Student: What surface of the target does this binder cover? The target is the 3-hydroxyacyl-ACP dehydratase from Flammeovirga, and the binder is a nanobody, each numbered sequentially along its chain.

Target: MLQQTDFFQVKELTKEENKFSAQISLNKEHEIFQGHFPGQPVTPGVCMLDIIKELCEQEYQKEVAVSAIKTIKFLSILDPQLQSEVVADVTVLKQENDTMEVKAELKDQEKAYFKFRGTFTDFE

Starting binder: QVQLQESGGGLVQAGGSLRLSCAASGSTSGIIFEGWYRQAPGKEREFVAGIILGRVTNYADSVKGRFTISRDNAKNTVYLQMNSLKPEDTAVYYCAVGDYSNGVDVSGDFYEPNYWGQGTQVTVSS

Folding the sequences together gives this model.
């Protein structure tokens, strides 16, 4: 649970019917950065996916797991020492009772770091 | 640099099974994709199966239900269990990985691995 361990905080979030945008602050002192790439902290790819997952869980009030990945792209290295403030944009493309297909991006004003299109399935 | 070593190929009768292994060594901390490809004589290399972020598996339509990809985190090894083998499965099988530290993207049904093993021959006789 990345938010529960203070890996990131949501500073502001705006939500529409099938999409939301979250302003996020990464904790550059978090232990994940120390263990993954000591001396050169970069955001692990699994953590960028898990940020999107946790935001969807929060905003749609359910627990989910990734069940399919149609697209996943790591466009730039996200080094929290250089940039800790990013925006997560999430669009729900299709939602059924136990699945949610989303398109998501993690970016700042200069570049995109992560793009995802895939399916989350309810975690009972 | 990542080094990949395949093993487990060989000759097998149609309907039989084989398990391929791929041991990874070197700088493995940035790996986001691990997969298997195959190349039959005179054909292009084709995707067989992959694991993205150790979480989501994908399979080529021609192998779904017969092949299973898995990994052992402790051994840093990826497996391909091949069941119900057919003569058309005959090929050199390659282990491949992609990592994002070199700017490699992993997109949907198209994977662009940047590290490859030497290959292991699988021959299925009728």
């Amino acid at each position: 649970m990345l938010q529960q361990t203070d890996f990131f905080q949501v500073k502001e979030l705006t939500k529409e019917e099938n999409k939301f945008s979250a302003q996020i602050s990464l904790n550059k002192e978090h232990e994940i950065f120390q263990g993954h790439f000591p001396g050169q902290p970069v955001t692990p790819g699994v953590c960028m996916l898990d940020i999107i997952k946790e935001l969807c869980e929060q905003e749609y009030q359910k627990e989910v797991a990734v069940s399919a990945i149609k697209t996943i792209k790591f466009l730039s290295i996200l080094d929290p020492q250089l940039q800790s403030e990013v925006v997560a944009d999430v669009t729900v493309l299709k939602q059924e009772n136990d699945t949610m297909e989303v398109k998501a991006e993690l970016k700042d004003q200069e570049k995109a770091y992560f793009k995802f299109r895939g399916t989350f399935t309810d975690f009972e | 640099q990542v080094q990949l070593q395949e093993s487990g190929g060989g000759l097998v009768q149609a309907g039989g099974s084989l398990r391929l292994s791929c041991a990874a060594s070197g700088s493995t901390s940035g790996i986001i994709f691990e997969g298997w490809y195959r190349q039959a004589p005179g054909k292009e290399r084709e995707f067989v199966a992959g694991i993205i972020l150790g979480r989501v598996t994908n399979y080529a339509d021609s192998v779904k239900g017969r092949f299973t990809i898995s990994r052992d985190n402790a051994k840093n090894t990826v497996y391909l269990q091949m069941n119900s083998l057919k003569p058309e499965d005959t090929a050199v099988y390659y282990c491949a990985v992609g990592d994002y530290s070199n700017g490699v993207d992993v997109s949907g049904d198209f994977y662009e691995p940047n590290y490859w093993g030497q290959g292991t021959q699988v021959t299925v006789s009728s």

Tutor: It covers a stretch of strand with backbone available for hydrogen bonding, part of a helix, and neighboring loops. Structures and outcomes alike are computed, with nothing measured. Each variant makes replacements in the working design, the best binder so far.

Student: Does I32->F with R55->Y reduce affinity?

Tutor: Yes, predicted affinity falls sharply. Binder I32 rests against target F74, and binder R55 forms a salt bridge with target D50. The variant cannot be placed reliably, so blaming the lost charge pair is only an inference. The starting design stays.

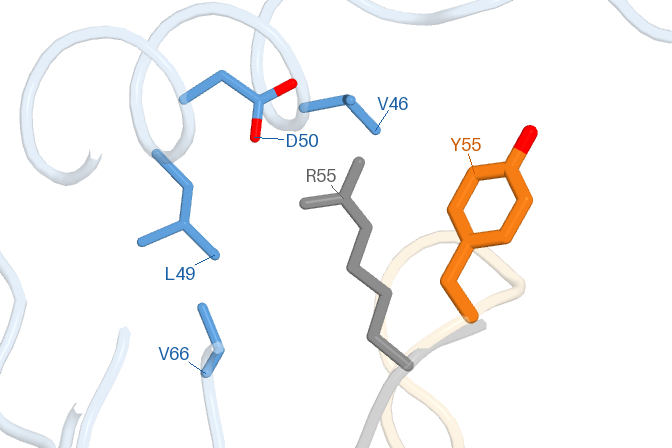
R55->Y near target V46, L49, D50 and V66, with the old side chain gray, the new orange and the target residues blue. Throughout, dashed lines are the polar contacts of just the one model drawn; only those that persist from model to model count as bonds in the text.

Student: Would S29->T with V56->I damage the interface?

Tutor: Yes, binding is predicted to suffer. Binder position 29 loosens against target F37, while 56 keeps target V66, S67 and I69 but loses A68. Binder Y100 gains target V42, apparently too little to compensate.

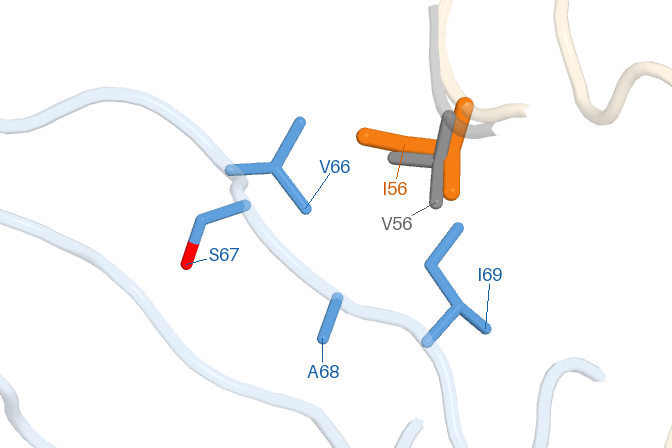
V56->I beside target V66, S67, A68 and I69.

Student: What would you anticipate from S29->F with Y100->P?

Tutor: Essentially no predicted change, so neither is kept. Binder F29 leaves target F37 and grazes P41 and P44, while proline retains tyrosine's contact with target F74. The whole binder shifts, making either replacement hard to judge.

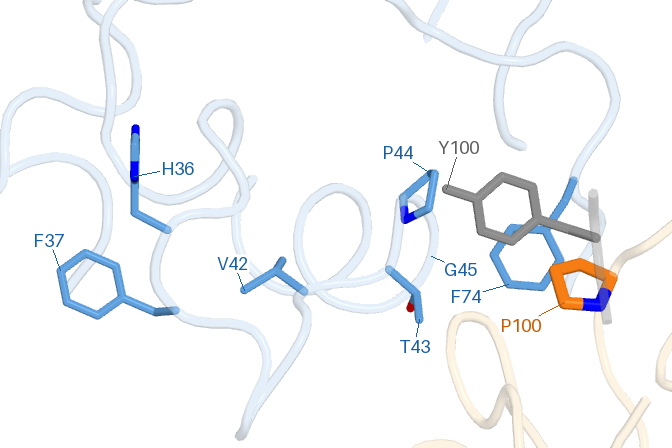
Y100->P with target H36, F37, V42 through G45, and F74.

Student: Up, down or flat: binding after N58->H with Y100->Q?

Tutor: Up, by prediction, and both enter the working design. Binder Q100 keeps target F74, adds P41, and hydrogen-bonds to the target backbone at T43 and G45. Binder position 58 only skims target I69, before and after. Glutamine's flexible amide plausibly suits the polar backbone where loop meets helix, though this pair cannot assign the credit.

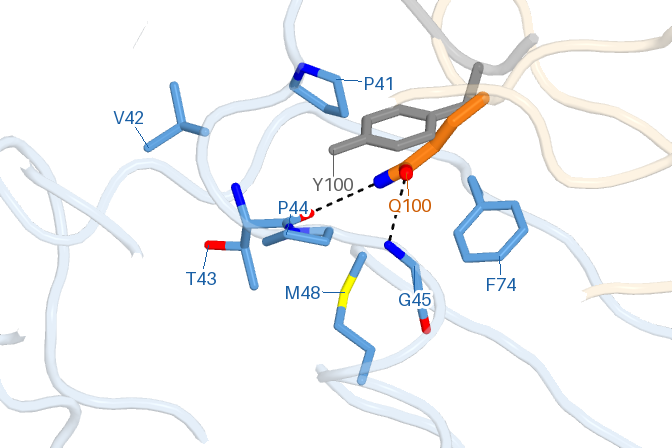
Y100->Q with target P41 through G45, M48 and F74.

Student: After I32->V with S107->T, does it bind more or less avidly?

Tutor: More avidly, as modelled, and both carry forward. Binder V32 still meets target F74, while binder T107 brushes target K73 as well as K70 and T71. Binder L53 regains target G45 and F74, contacts lost in the previous step, although binder Q100 loses target P41. The smaller valine may let its neighbors settle.

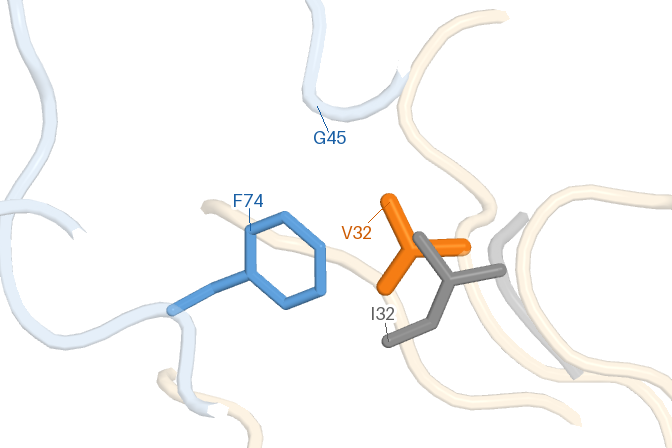
I32->V beside target G45 and F74.

Student: G30->S with G103->L: good idea or bad?

Tutor: Bad; predicted binding drops. Binder position 30 loses its faint touch on target F37. At binder 103, glycine grazes target F74, and leucine merely extends that grazing to L75 and S76. Both may sacrifice glycine's flexibility for little return.

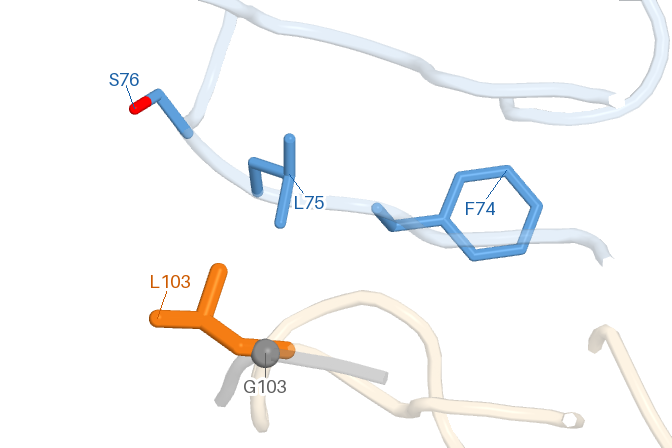
G103->L near target F74, L75 and S76.

Student: Does combining S29->F, D105->E, V106->I and F110->Y reduce affinity?

Tutor: No, it raises predicted affinity, and all four join the working design. Binder position 29 moves from target F37 to H36. Binder E105 loses aspartate's salt bridge to target K73 but lies against both K73 and L75. Binder I106 preserves backbone pairing and packing with target I72, and binder 110 has no lasting contact either way. Better nonpolar packing may explain the gain, but no replacement is isolated.

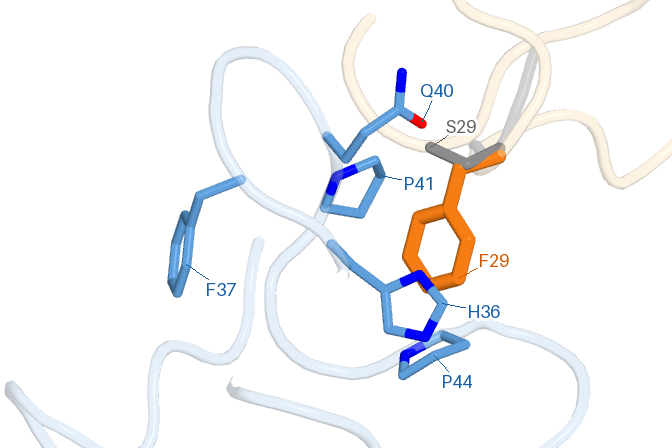
S29->F among target H36, F37, Q40, P41 and P44.

Student: Would S27->H with D99->G harm the interface?

Tutor: Yes, binding is expected to suffer. These positions lose light touches on target Q40 and P41, respectively. Elsewhere, binder N102 gains target S76 and I77, while binder I52 loses target I72 and binder L53 loses target F74. The cost may therefore come indirectly, through rearranged loops.

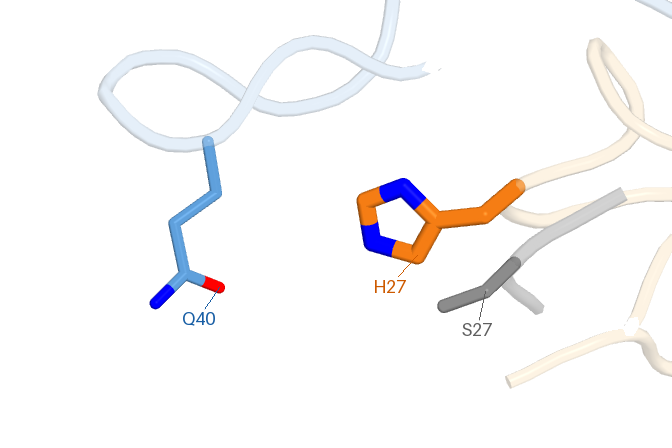
S27->H near target Q40.

Student: What would you expect from G30->Y, I52->M, V56->S and S101->G together?

Tutor: A large predicted decline. Binder Y30 gains packing with target F37, V42 and P44, plus a hydrogen bond to V42's backbone. However, binder M52 loses target I72, and binder S56 trades target V66 for a hydrogen bond to I69's backbone. Binder 101 stays peripheral. The new bonds may not repay poorer hydrophobic packing along the strand.

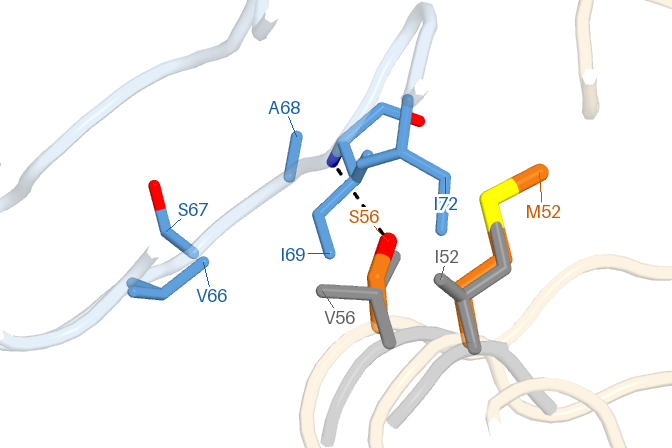
V56->S and I52->M beside target V66 through I69, and I72.

Student: Up, down or flat after I52->V with E112->G?

Tutor: Down, in the prediction. Binder V52 keeps target I69 but no longer reaches I72, and binder V104 loses packing with target F74. Binder 112 has no stable contact in either form. Valine may simply be too short, though the glycine could also unsettle CDR3.

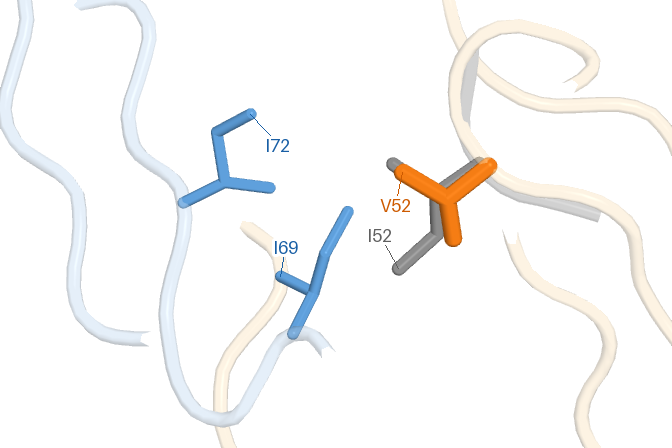
I52->V beside target I69 and I72.

Student: After I106->T with T107->A, is binding more or less avid?

Tutor: Much less avid, as computed. Binder T106 keeps its contacts with target I72 and adds a hydrogen bond to that backbone, while binder A107 sits closer to target T71. But the backbone bond from binder G108 to target K70 disappears, as does binder V104's packing with target F74. That suggests CDR3 fits less well along the strand.

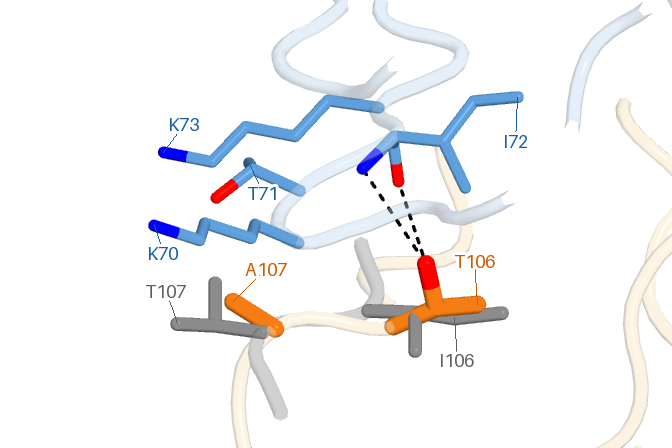
I106->T and T107->A along target K70, T71, I72 and K73.

Student: Is G103->P with G108->E a good idea or a bad one?

Tutor: Neither, really; predicted binding holds steady, and the working design stays. Binder P103 only brushes target F74 and L75. Binder E108 keeps the backbone bond to target K70 and adds packing there, while binder E105 gains a salt bridge to target K73. These additions don't explain the flat result.

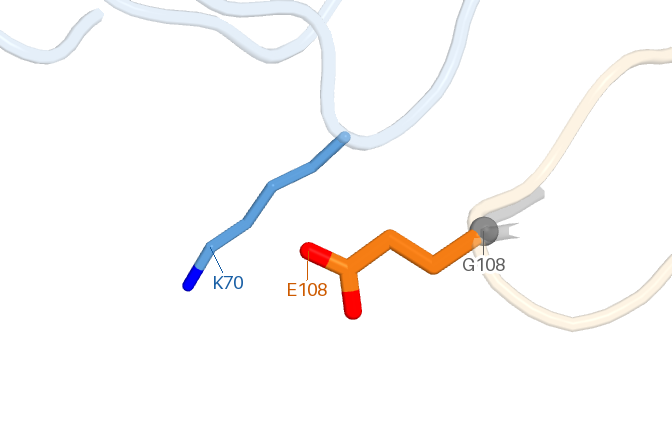
G108->E beside target K70.

Student: Does I52->W with V56->M lower affinity?

Tutor: Yes, it greatly lowers modelled affinity. Binder I52 nestles against target I69 and I72, whereas tryptophan hardly meets either. Binder M56 exchanges target A68 for S67. Both replacements are hydrophobic, so this patch seems to need a particular shape as well.

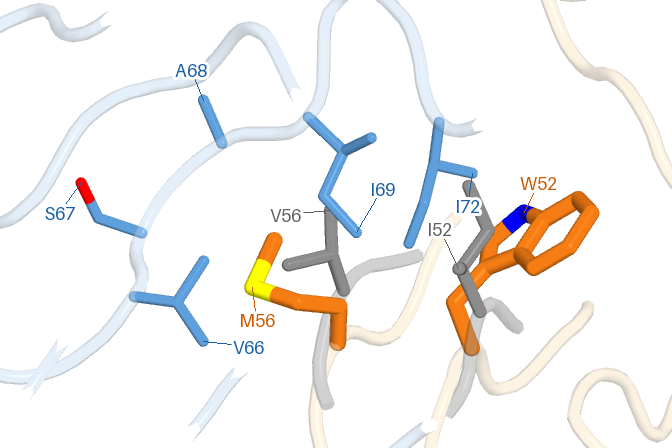
V56->M and I52->W near target V66 through I69, and I72.

Student: Can you tell whether R55->G with D99->Y damages the interface?

Tutor: Yes, predicted binding suffers badly. Glycine removes binder R55's salt bridge to target D50 and its contact with V66. Binder 99 loses only a glancing touch on target P41. Losing arginine, which offers both charge and a long packing surface, is the likelier cause.

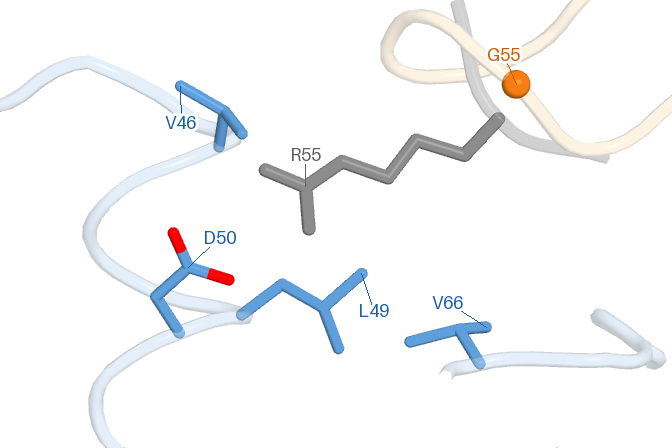
R55->G near target V46, L49, D50 and V66.

Student: What outcome would you anticipate for S27->K with I52->P?

Tutor: A steep decline in computed binding. Binder 27 goes from grazing target Q40 to leaning on F37, but binder P52 loses target I72, keeping I69. Every replacement tried at 52 weakens that same contact, and proline may also strain the backbone.

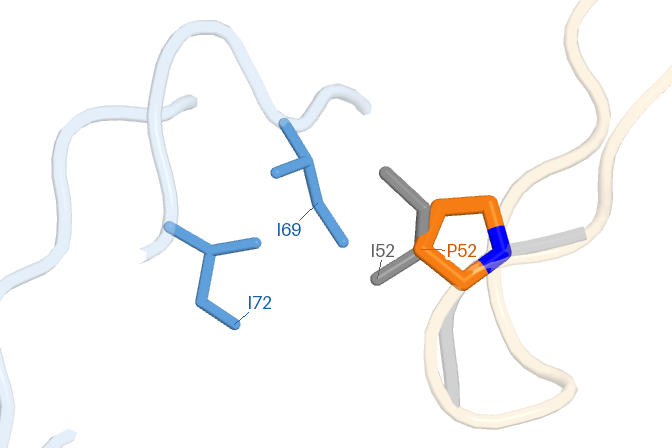
I52->P beside target I69 and I72.

Student: Up, down or flat with R55->K, S101->T, I106->N and G108->E?

Tutor: Far down, by prediction. Binder K55 preserves arginine's contacts with target D50 and V66, and binder 101 loses just a light touch on target I77. Binder N106 and E108, however, lose the backbone bonds to target I72 and K70. Since G108->E is tolerated in an earlier variant, asparagine at 106 is the stronger suspect.

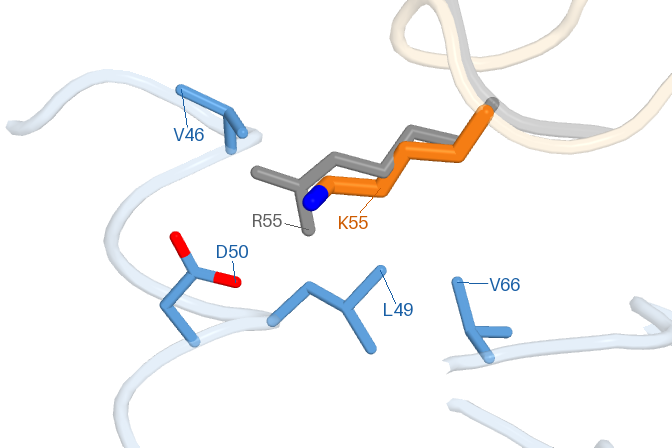
R55->K near target V46, L49, D50 and V66.

Student: After H58->N with Q100->G, does it bind more or less avidly?

Tutor: Far less avidly, as modelled. In the working design, binder H58 hydrogen-bonds to the backbone of target I69, which asparagine fails to do. Binder G100 loses the bonds to target T43 and G45 and the packing with P41 and P44, and scarcely reaches F74. CDR3 forms new hydrogen bonds elsewhere, apparently without making up the loss.

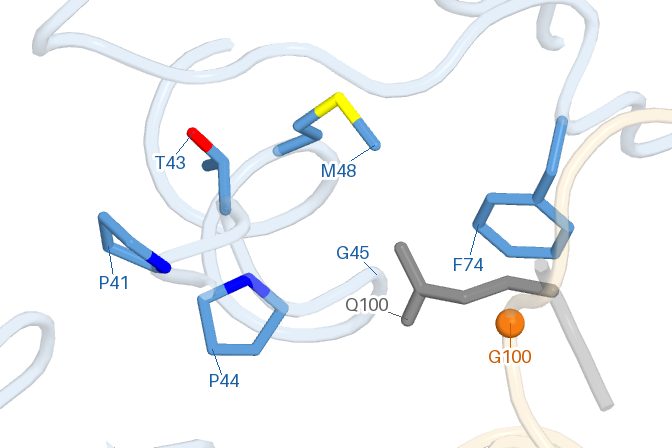
Q100->G with target P41, T43, P44, G45, M48 and F74.

Student: Which design is best overall?

Tutor: The one carrying S29->F, I32->V, N58->H, Y100->Q, D105->E, V106->I, S107->T and F110->Y. It is predicted to bind far better than the start, with a confidently modelled interface.

Final binder: QVQLQESGGGLVQAGGSLRLSCAASGSTFGIVFEGWYRQAPGKEREFVAGIILGRVTHYADSVKGRFTISRDNAKNTVYLQMNSLKPEDTAVYYCAVGDQSNGVEITGDYYEPNYWGQGTQVTVSS

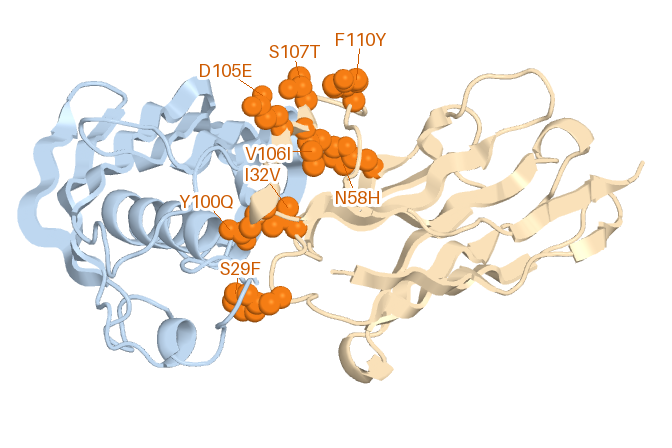
The final complex, with the target pale blue, the binder pale orange and side chains that differ from the start as orange spheres.

Student: What does this target want from a binder?

Tutor: The predictions favor a CDR3 that pairs with the target strand, backbone to backbone: binder V104, I106 and G108 against target F74, I72 and K70. Valine or isoleucine suits binder 106. Glutamine is favored at binder 100, reaching the target backbone at T43 and G45, as is histidine at binder 58, reaching that of target I69.

They also favor aliphatic side chains of fitting size: binder I52 across target I69 and I72, binder V56 over target V66, A68 and I69, binder L53 between the target helix and F74, and binder V32 against that same ring. Binder 55 appears to need a long, positive side chain for target D50. Binder F29 and E105 extend the packing to target H36 and L75, respectively.

They disfavor removing the charge at binder 55, reshaping 52 or 56, making 106 polar, or stripping the hydrogen bonds from 58 and 100. Because the replacements always come in groups, each preference for a single position remains an inference.